Shaping a nanobody against a bacterial Aha1-like protein

The starting design is a 115-residue nanobody that sits against a largely helical face of a bacterial Activator of Hsp90 ATPase homologue 1/2-like C-terminal domain-containing protein.

Target sequence: MNETKTTELTVKRTIPATPAQVYDAWLDHKSPGSPWHGTARAIVNPVVDGLFYHSVDHAGRSWAHYGRFVALEPAKRIQHTLMSEATRGLESVVTVTLEARGSDTEVTLRHTNVPDDELGRMHAEGWGYVLGAIAERFAKR

Starting nanobody: EVQLVESGGGLVQAGESLRLSCAASGSIADMSIVGWYRQPPGKQREGVAAIFSGWFVYYAESVKGRFAISKANAKNTVYLQMNSLRPEDTAVYYCKVKYKGVDYWGQGTQVTVSS

The predicted pose of the binder on its target:
């Protein structure tokens, strides 16, 4: 039995919006800045135990991503699994924690049970881009 | 170690197109992130587009719908198709890749868009 080594990734970003606004932006697959926006064949059922699926096209193929919502605590916390070819059969977990900082929100994204290899570790930089897109959406106000 | 060489820059009129190429000395199929950045005159370098292998494609809001990033693994080349160019797109464009946790940058190619 091969044992896949795993790691934990943490990305933090202060976003110029309230925790409720950030929470809604994360889950709104139709709005710019969400992790789901602009993906193909997106199906998102944002309730506890609800499923999501989406695909991304590049390099001549389609890349499936899917998971299940584990916790949905309005304005406080979002937790869901994430499975893709990069998770190599593991059930990885994304946890987004929202903490008010005056009129802003400090977002902490923790991604656990990620394979400890090149594609697994790239998710830290990718999550930085996702959080940056949300921040940019609100900074233009 | 990876070496990157950009080409395809130049002077064009607003509304025209350019295609930038970035030839890599290593296999781009093994690179987790490939992307394009630009540095406009008097400004900091900013991200333009990136492919996160097997995950998603990023575009800066200012270029969405006009620019397209792609890669050809067999040719070890990353491309940036730039359509409907504007004077604001004037910049030095840089190719970047991430390989085994290390970022590698090309030397840049100048794109100038006249009105």

In the binder's CDR2, Trp55 nestles among target His65, Met122, His123, Gly126 and Trp127, while the adjacent backbone hydrogen-bonds to target His58 and His65. CDR1 rests on target Met122, and CDR3's Lys96 and Lys98 form salt bridges with target Glu125. All structures and outcomes here are predictions from modelling, untested by experiment.

Numbering runs sequentially along each chain, without an antibody scheme. Every replacement is in the binder, and each mutant is compared with the parent sequence, the best design so far.

What does p.Ser53Lys do in CDR2? It gives a better predicted binder, which becomes the parent sequence. Serine only grazes target His58, Leu119 and Met122, whereas lysine lies against Leu119, and binder Phe52 gains a backbone hydrogen bond to target His58. Lysine's long hydrocarbon stem probably suits the nonpolar leucine.

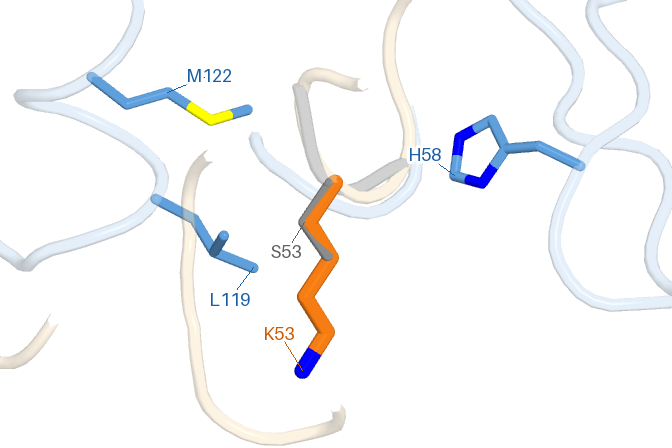
The p.Ser53Lys site, with the old side chain gray, the new one orange, and target His58, Leu119 and Met122 blue. These views use one predicted model apiece and draw its polar contacts as dashes; only those that persist from model to model count as bonds in the text.

How does p.Tyr58Val fare, further along CDR2? This mutant underperforms in silico and is dropped. Both side chains touch target Tyr129, but a small, branched valine may cover that ring less well than another aromatic does.

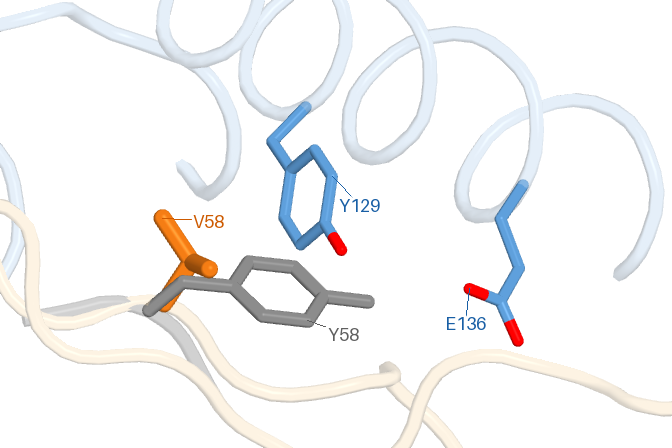
The p.Tyr58Val site with target Tyr129 and Glu136.

What follows from p.Gly54Thr in the same loop? The predicted effect is neutral, so glycine stays. Threonine keeps the backbone hydrogen bond to target His65 and reaches target Trp63 and Glu85, while the bond to target His58 passes to binder Trp55. There appears to be room for a side chain, without a clear reward.

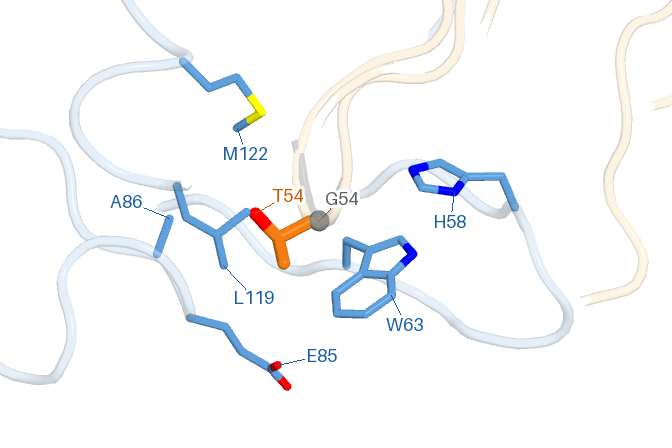
The p.Gly54Thr site amid target His58, Trp63, Glu85 and Leu119.

What is the effect of p.Lys100Asn in CDR3? The mutant performs about like the parent sequence in silico and is not adopted. Either residue bonds to target Glu118 through its backbone, which may explain why the positive charge is dispensable.

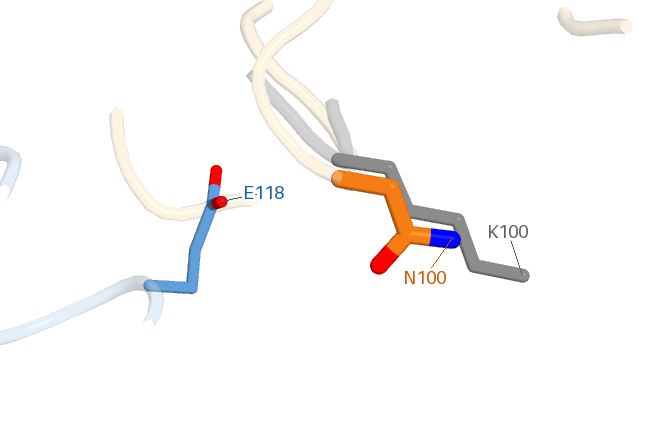
The p.Lys100Asn site beside target Glu118.

How do p.Ser32Ile in CDR1 and p.Phe56Pro in CDR2 act together? They make a far poorer predicted binder and are discarded. Ile32 adds contact with target Leu119 but lacks serine's hydrogen bond to target Glu118. Pro56 meets target Thr39 and Val56, leaving the helical patch of Gly126, Tyr129 and Val130 that phenylalanine covers.

Although binder Lys53 gains target Trp63, binder Phe52 and Gly54 lose their backbone bonds to target His58, and binder Trp55 parts from target His65. Proline plausibly distorts the loop, though neither replacement is tested alone.

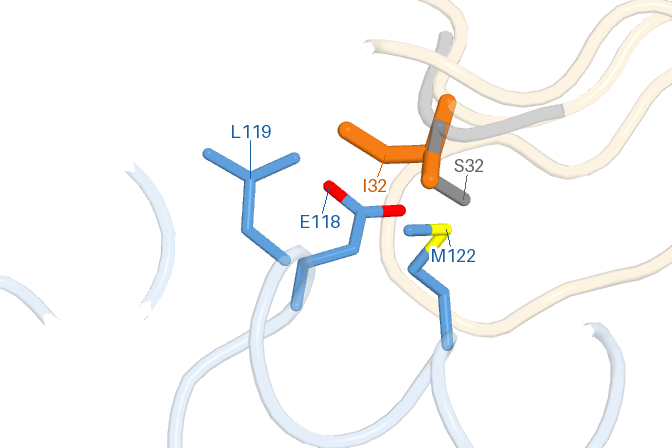
The p.Ser32Ile site with target Glu118, Leu119 and Met122.

What about p.Phe52Leu in CDR2 with p.Gly101Asp in CDR3? The predicted effect is positive, and both enter the parent sequence. Leucine gives up phenylalanine's contacts with target Glu125 and Gly126 but retains His58, Met122 and Tyr129, and binder Ala50 now reaches that tyrosine too. Aspartate keeps the backbone bond to target Glu118 and adds a salt bridge to target Arg121. The charge pair is an appealing explanation, but the smaller leucine may also contribute.

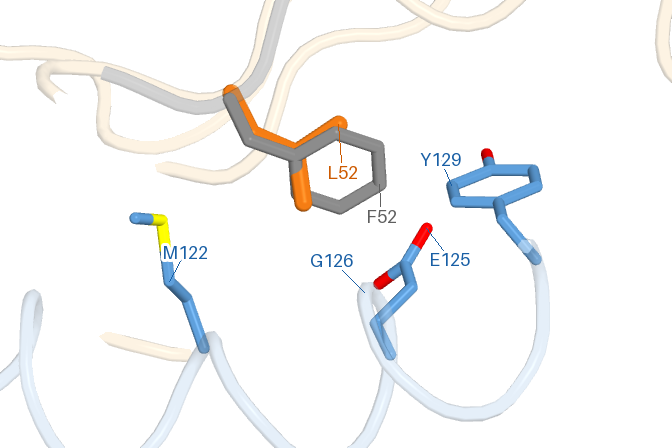
The p.Phe52Leu site with target Met122, Glu125, Gly126 and Tyr129.

What happens with p.Lys96Gly at the base of CDR3? The mutant underperforms severely in silico, so lysine remains. The salt bridge to target Glu125 disappears, glycine finds no lasting partner, and the nanobody docks differently. Lysine probably helps set the orientation, and glycine's flexibility may also loosen the loop.

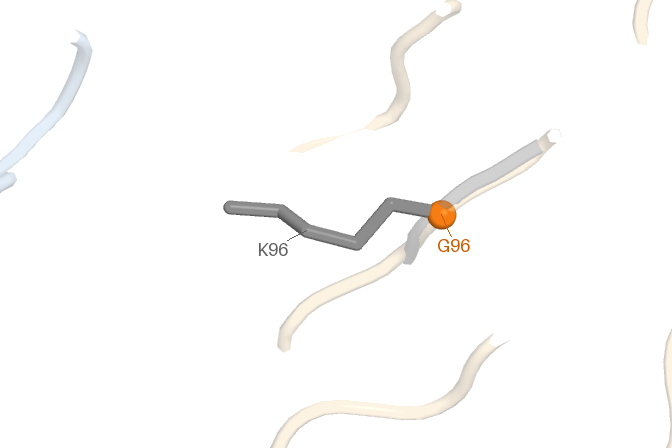
The p.Lys96Gly site, with the old binder laid onto the new pose and no target residue near enough to draw.

How does CDR3 respond to p.Lys98Ile, p.Lys100Arg and p.Asp101Lys? The predicted effect is strongly negative, and none is kept. Ile98 forfeits the salt bridge to target Glu125 and merely brushes Glu118, while Arg100 preserves the backbone bond to target Glu118. Lys101 pairs with target Asp116, but puts a positive charge beside target Arg121, aspartate's former partner. Lost pairing and repulsion likely outweigh the new contacts, including that of binder Lys53 with target Trp63.

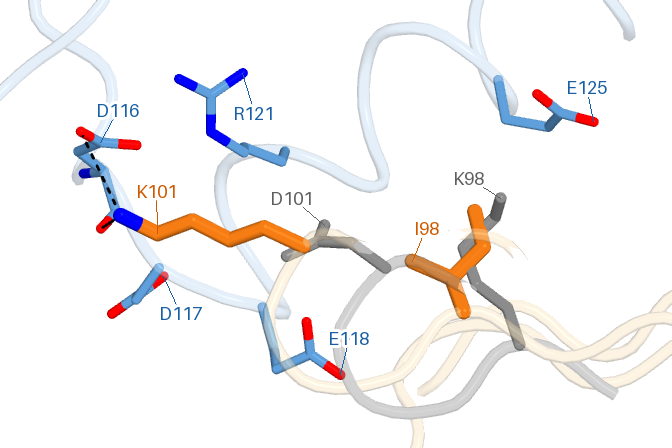
The p.Asp101Lys and p.Lys98Ile sites with target Asp116, Glu118, Arg121 and Glu125.

And if that loop takes p.Lys98Ile, p.Asp101Gln and p.Asp103Asn? This is a poorer predicted binder, and the parent sequence stands. Ile98 touches target Glu125 without pairing with its charge, and Gln101 trades the salt bridge to target Arg121 for a hydrogen bond. Asn103 removes a negative charge near target Glu125, but any relief seems insufficient. Binder Leu52 and Val57 also lose their interactions with target His58.

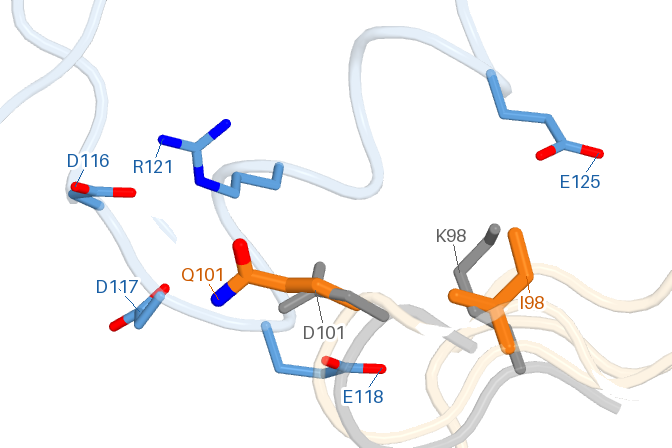
The p.Asp101Gln and p.Lys98Ile sites with target Glu118, Arg121 and Glu125.

What comes of combining p.Lys53Leu, p.Trp55Val and p.Asp101Gln? The mutant is a much poorer predicted binder and is set aside. It cannot be placed reliably on the target, so its contacts are unknown. In the parent sequence, these positions engage target Leu119, the pocket around Trp127, and Arg121, respectively. Shrinking the tryptophan is the likeliest cause, since valine could hardly fill its space, but that replacement is not isolated.

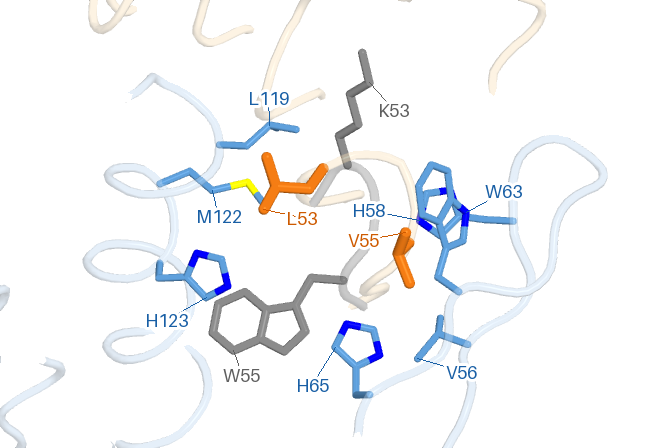
The p.Trp55Val and p.Lys53Leu sites laid onto the earlier pose, near target His65, Leu119, Met122 and His123.

Where do p.Met31Phe, p.Leu52Phe and p.Gly54Pro lead? Their predicted effect is sharply negative, and they are dropped. No dependable docking emerges. In the parent sequence, CDR1's Met31 has no persistent target contact, Leu52 lies on target Met122 and Tyr129, and Gly54 bonds to target His65. Since earlier designs accommodate Phe52, suspicion falls on the rigid proline, which lacks a backbone amide hydrogen, or on the added bulk at position 31.

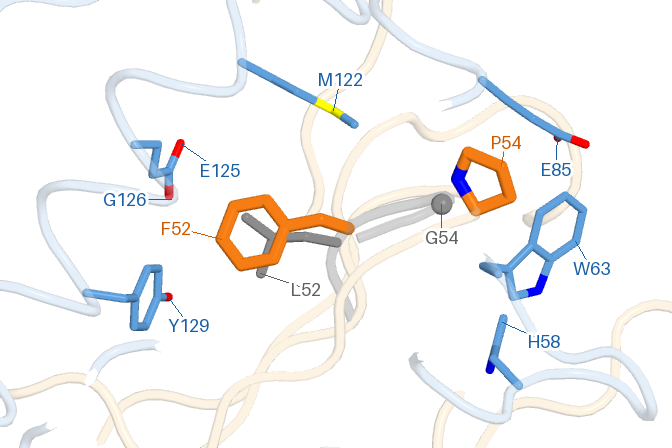
The p.Leu52Phe and p.Gly54Pro sites with target His58, Trp63, Met122 and Tyr129.

How do p.Ser32Thr, p.Gly54Thr and p.Lys100His fare across the three loops? The mutant outperforms in silico and becomes the parent sequence. Thr32 stays against target Glu118 and Met122 without serine's hydrogen bond. Thr54 adds contact with target Trp63 and Leu119, and binder Trp55 gains a backbone bond to target His58. His100 leans on target Glu118 and hydrogen-bonds to it, replacing backbone bonds from binder positions 100 and 101. Because p.Gly54Thr alone is neutral in an earlier background, the gain may depend on its companions or the new context.

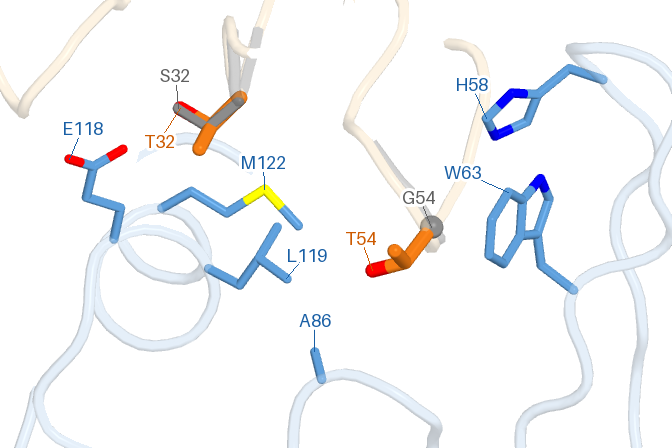
The p.Gly54Thr and p.Ser32Thr sites with target His58, Trp63, Glu118, Leu119 and Met122.

What do p.Thr54Ser and p.Tyr58Phe do to CDR2? Predicted binding is essentially unchanged, and neither is carried forward. Serine retains target Trp63 and His65 but not Leu119, and binder Trp55 loses its backbone bond to target His58. Phe58 still meets target Tyr129, which, given the valine result, suggests that the ring matters more than the hydroxyl.

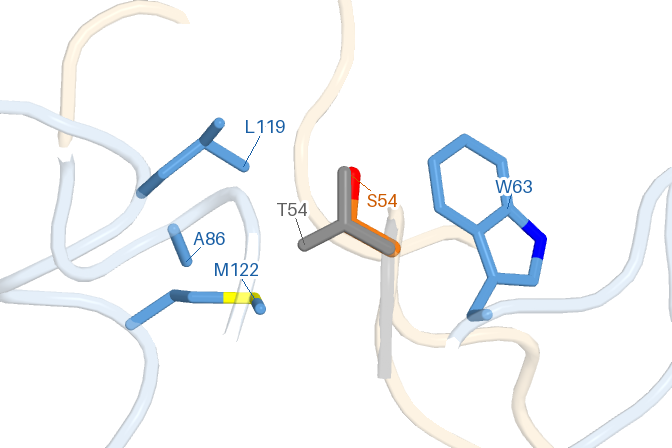
The p.Thr54Ser site with target Trp63, Ala86, Leu119 and Met122.

What if p.Leu52Phe, p.His100Lys and p.Asp101Gly restore their starting residues? The mutant underperforms in silico and is not retained. Phe52 regains target Glu125 and Gly126, but binder Ala50 leaves target Tyr129 and binder Phe56 leaves target Val56. Lys100 returns to a backbone bond with target Glu118, and Gly101 cannot pair with target Arg121. This fits a useful role for that salt bridge without proving it.

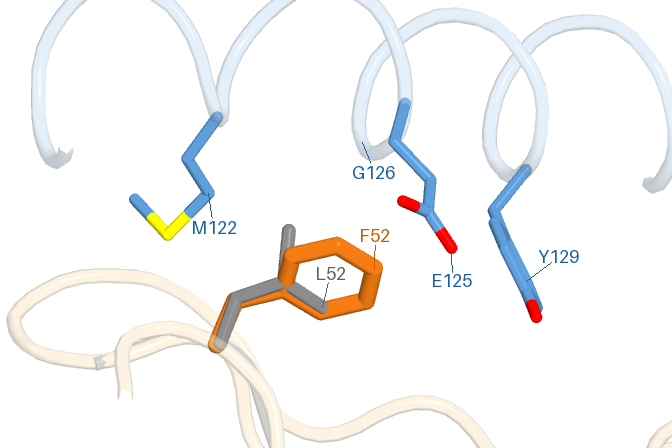
The p.Leu52Phe site with target Met122, Glu125, Gly126 and Tyr129.

How does p.Thr54Tyr compare? It comes out about level in silico, so threonine stays. Tyrosine keeps threonine's partners and extends to target Glu85 and Ala86, while binder Trp55 loses its backbone bond to target His58 and CDR3 contacts shift around target Glu118. The gains and losses may cancel.

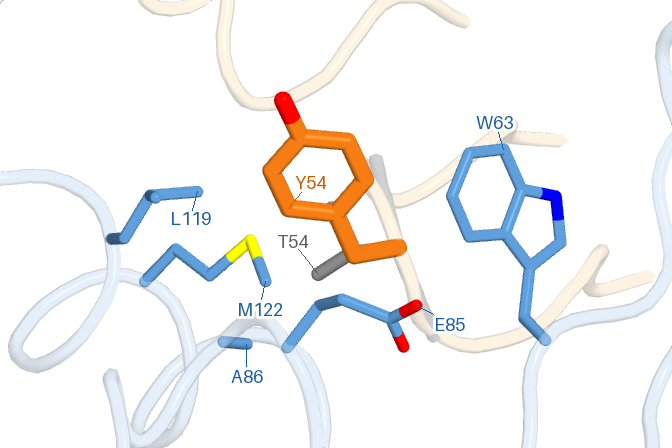
The p.Thr54Tyr site with target Trp63, Glu85, Ala86 and Leu119.

The best design overall carries p.Ser32Thr, p.Phe52Leu, p.Ser53Lys, p.Gly54Thr, p.Lys100His and p.Gly101Asp. It is a far better predicted binder than the start, with a confidently modelled interface.

Final sequence: EVQLVESGGGLVQAGESLRLSCAASGSIADMTIVGWYRQPPGKQREGVAAILKTWFVYYAESVKGRFAISKANAKNTVYLQMNSLRPEDTAVYYCKVKYHDVDYWGQGTQVTVSS

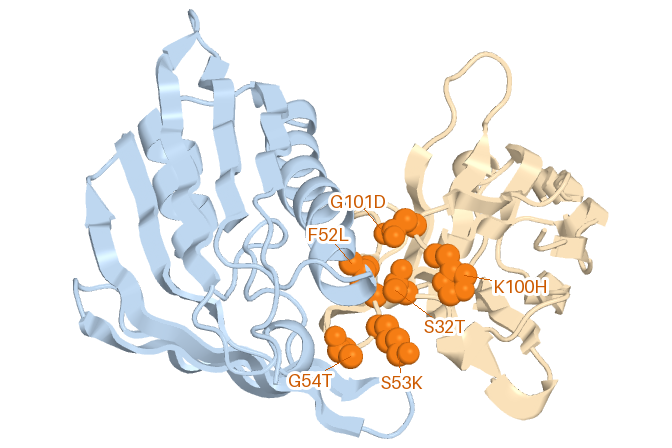
The final complex, with the target pale blue, the binder pale orange and side chains that differ from the start as orange spheres.

For this target, the predictions favor a nonpolar CDR2 core: bulky Trp55 in the pocket by target His65 and Trp127, Leu52 and Phe56 along the target helix, and an aromatic residue at binder position 58 against target Tyr129. A long side chain at binder position 53 suits target Leu119. Binder position 54 accepts glycine, serine, threonine or tyrosine, all of which keep the backbone bond to target His65.

Around that core, they favor complementary polar groups: binder Lys96 and Lys98 for target Glu125, binder Asp101 for target Arg121, and a small hydroxyl residue at binder position 32 near target Glu118. Binder position 100 appears tolerant, with histidine in the best design. The changes to avoid, mostly inferred from combined replacements, are proline at binder position 54 or 56, a small residue in place of Trp55, a positive charge facing target Arg121, and loss of either lysine that pairs with target Glu125.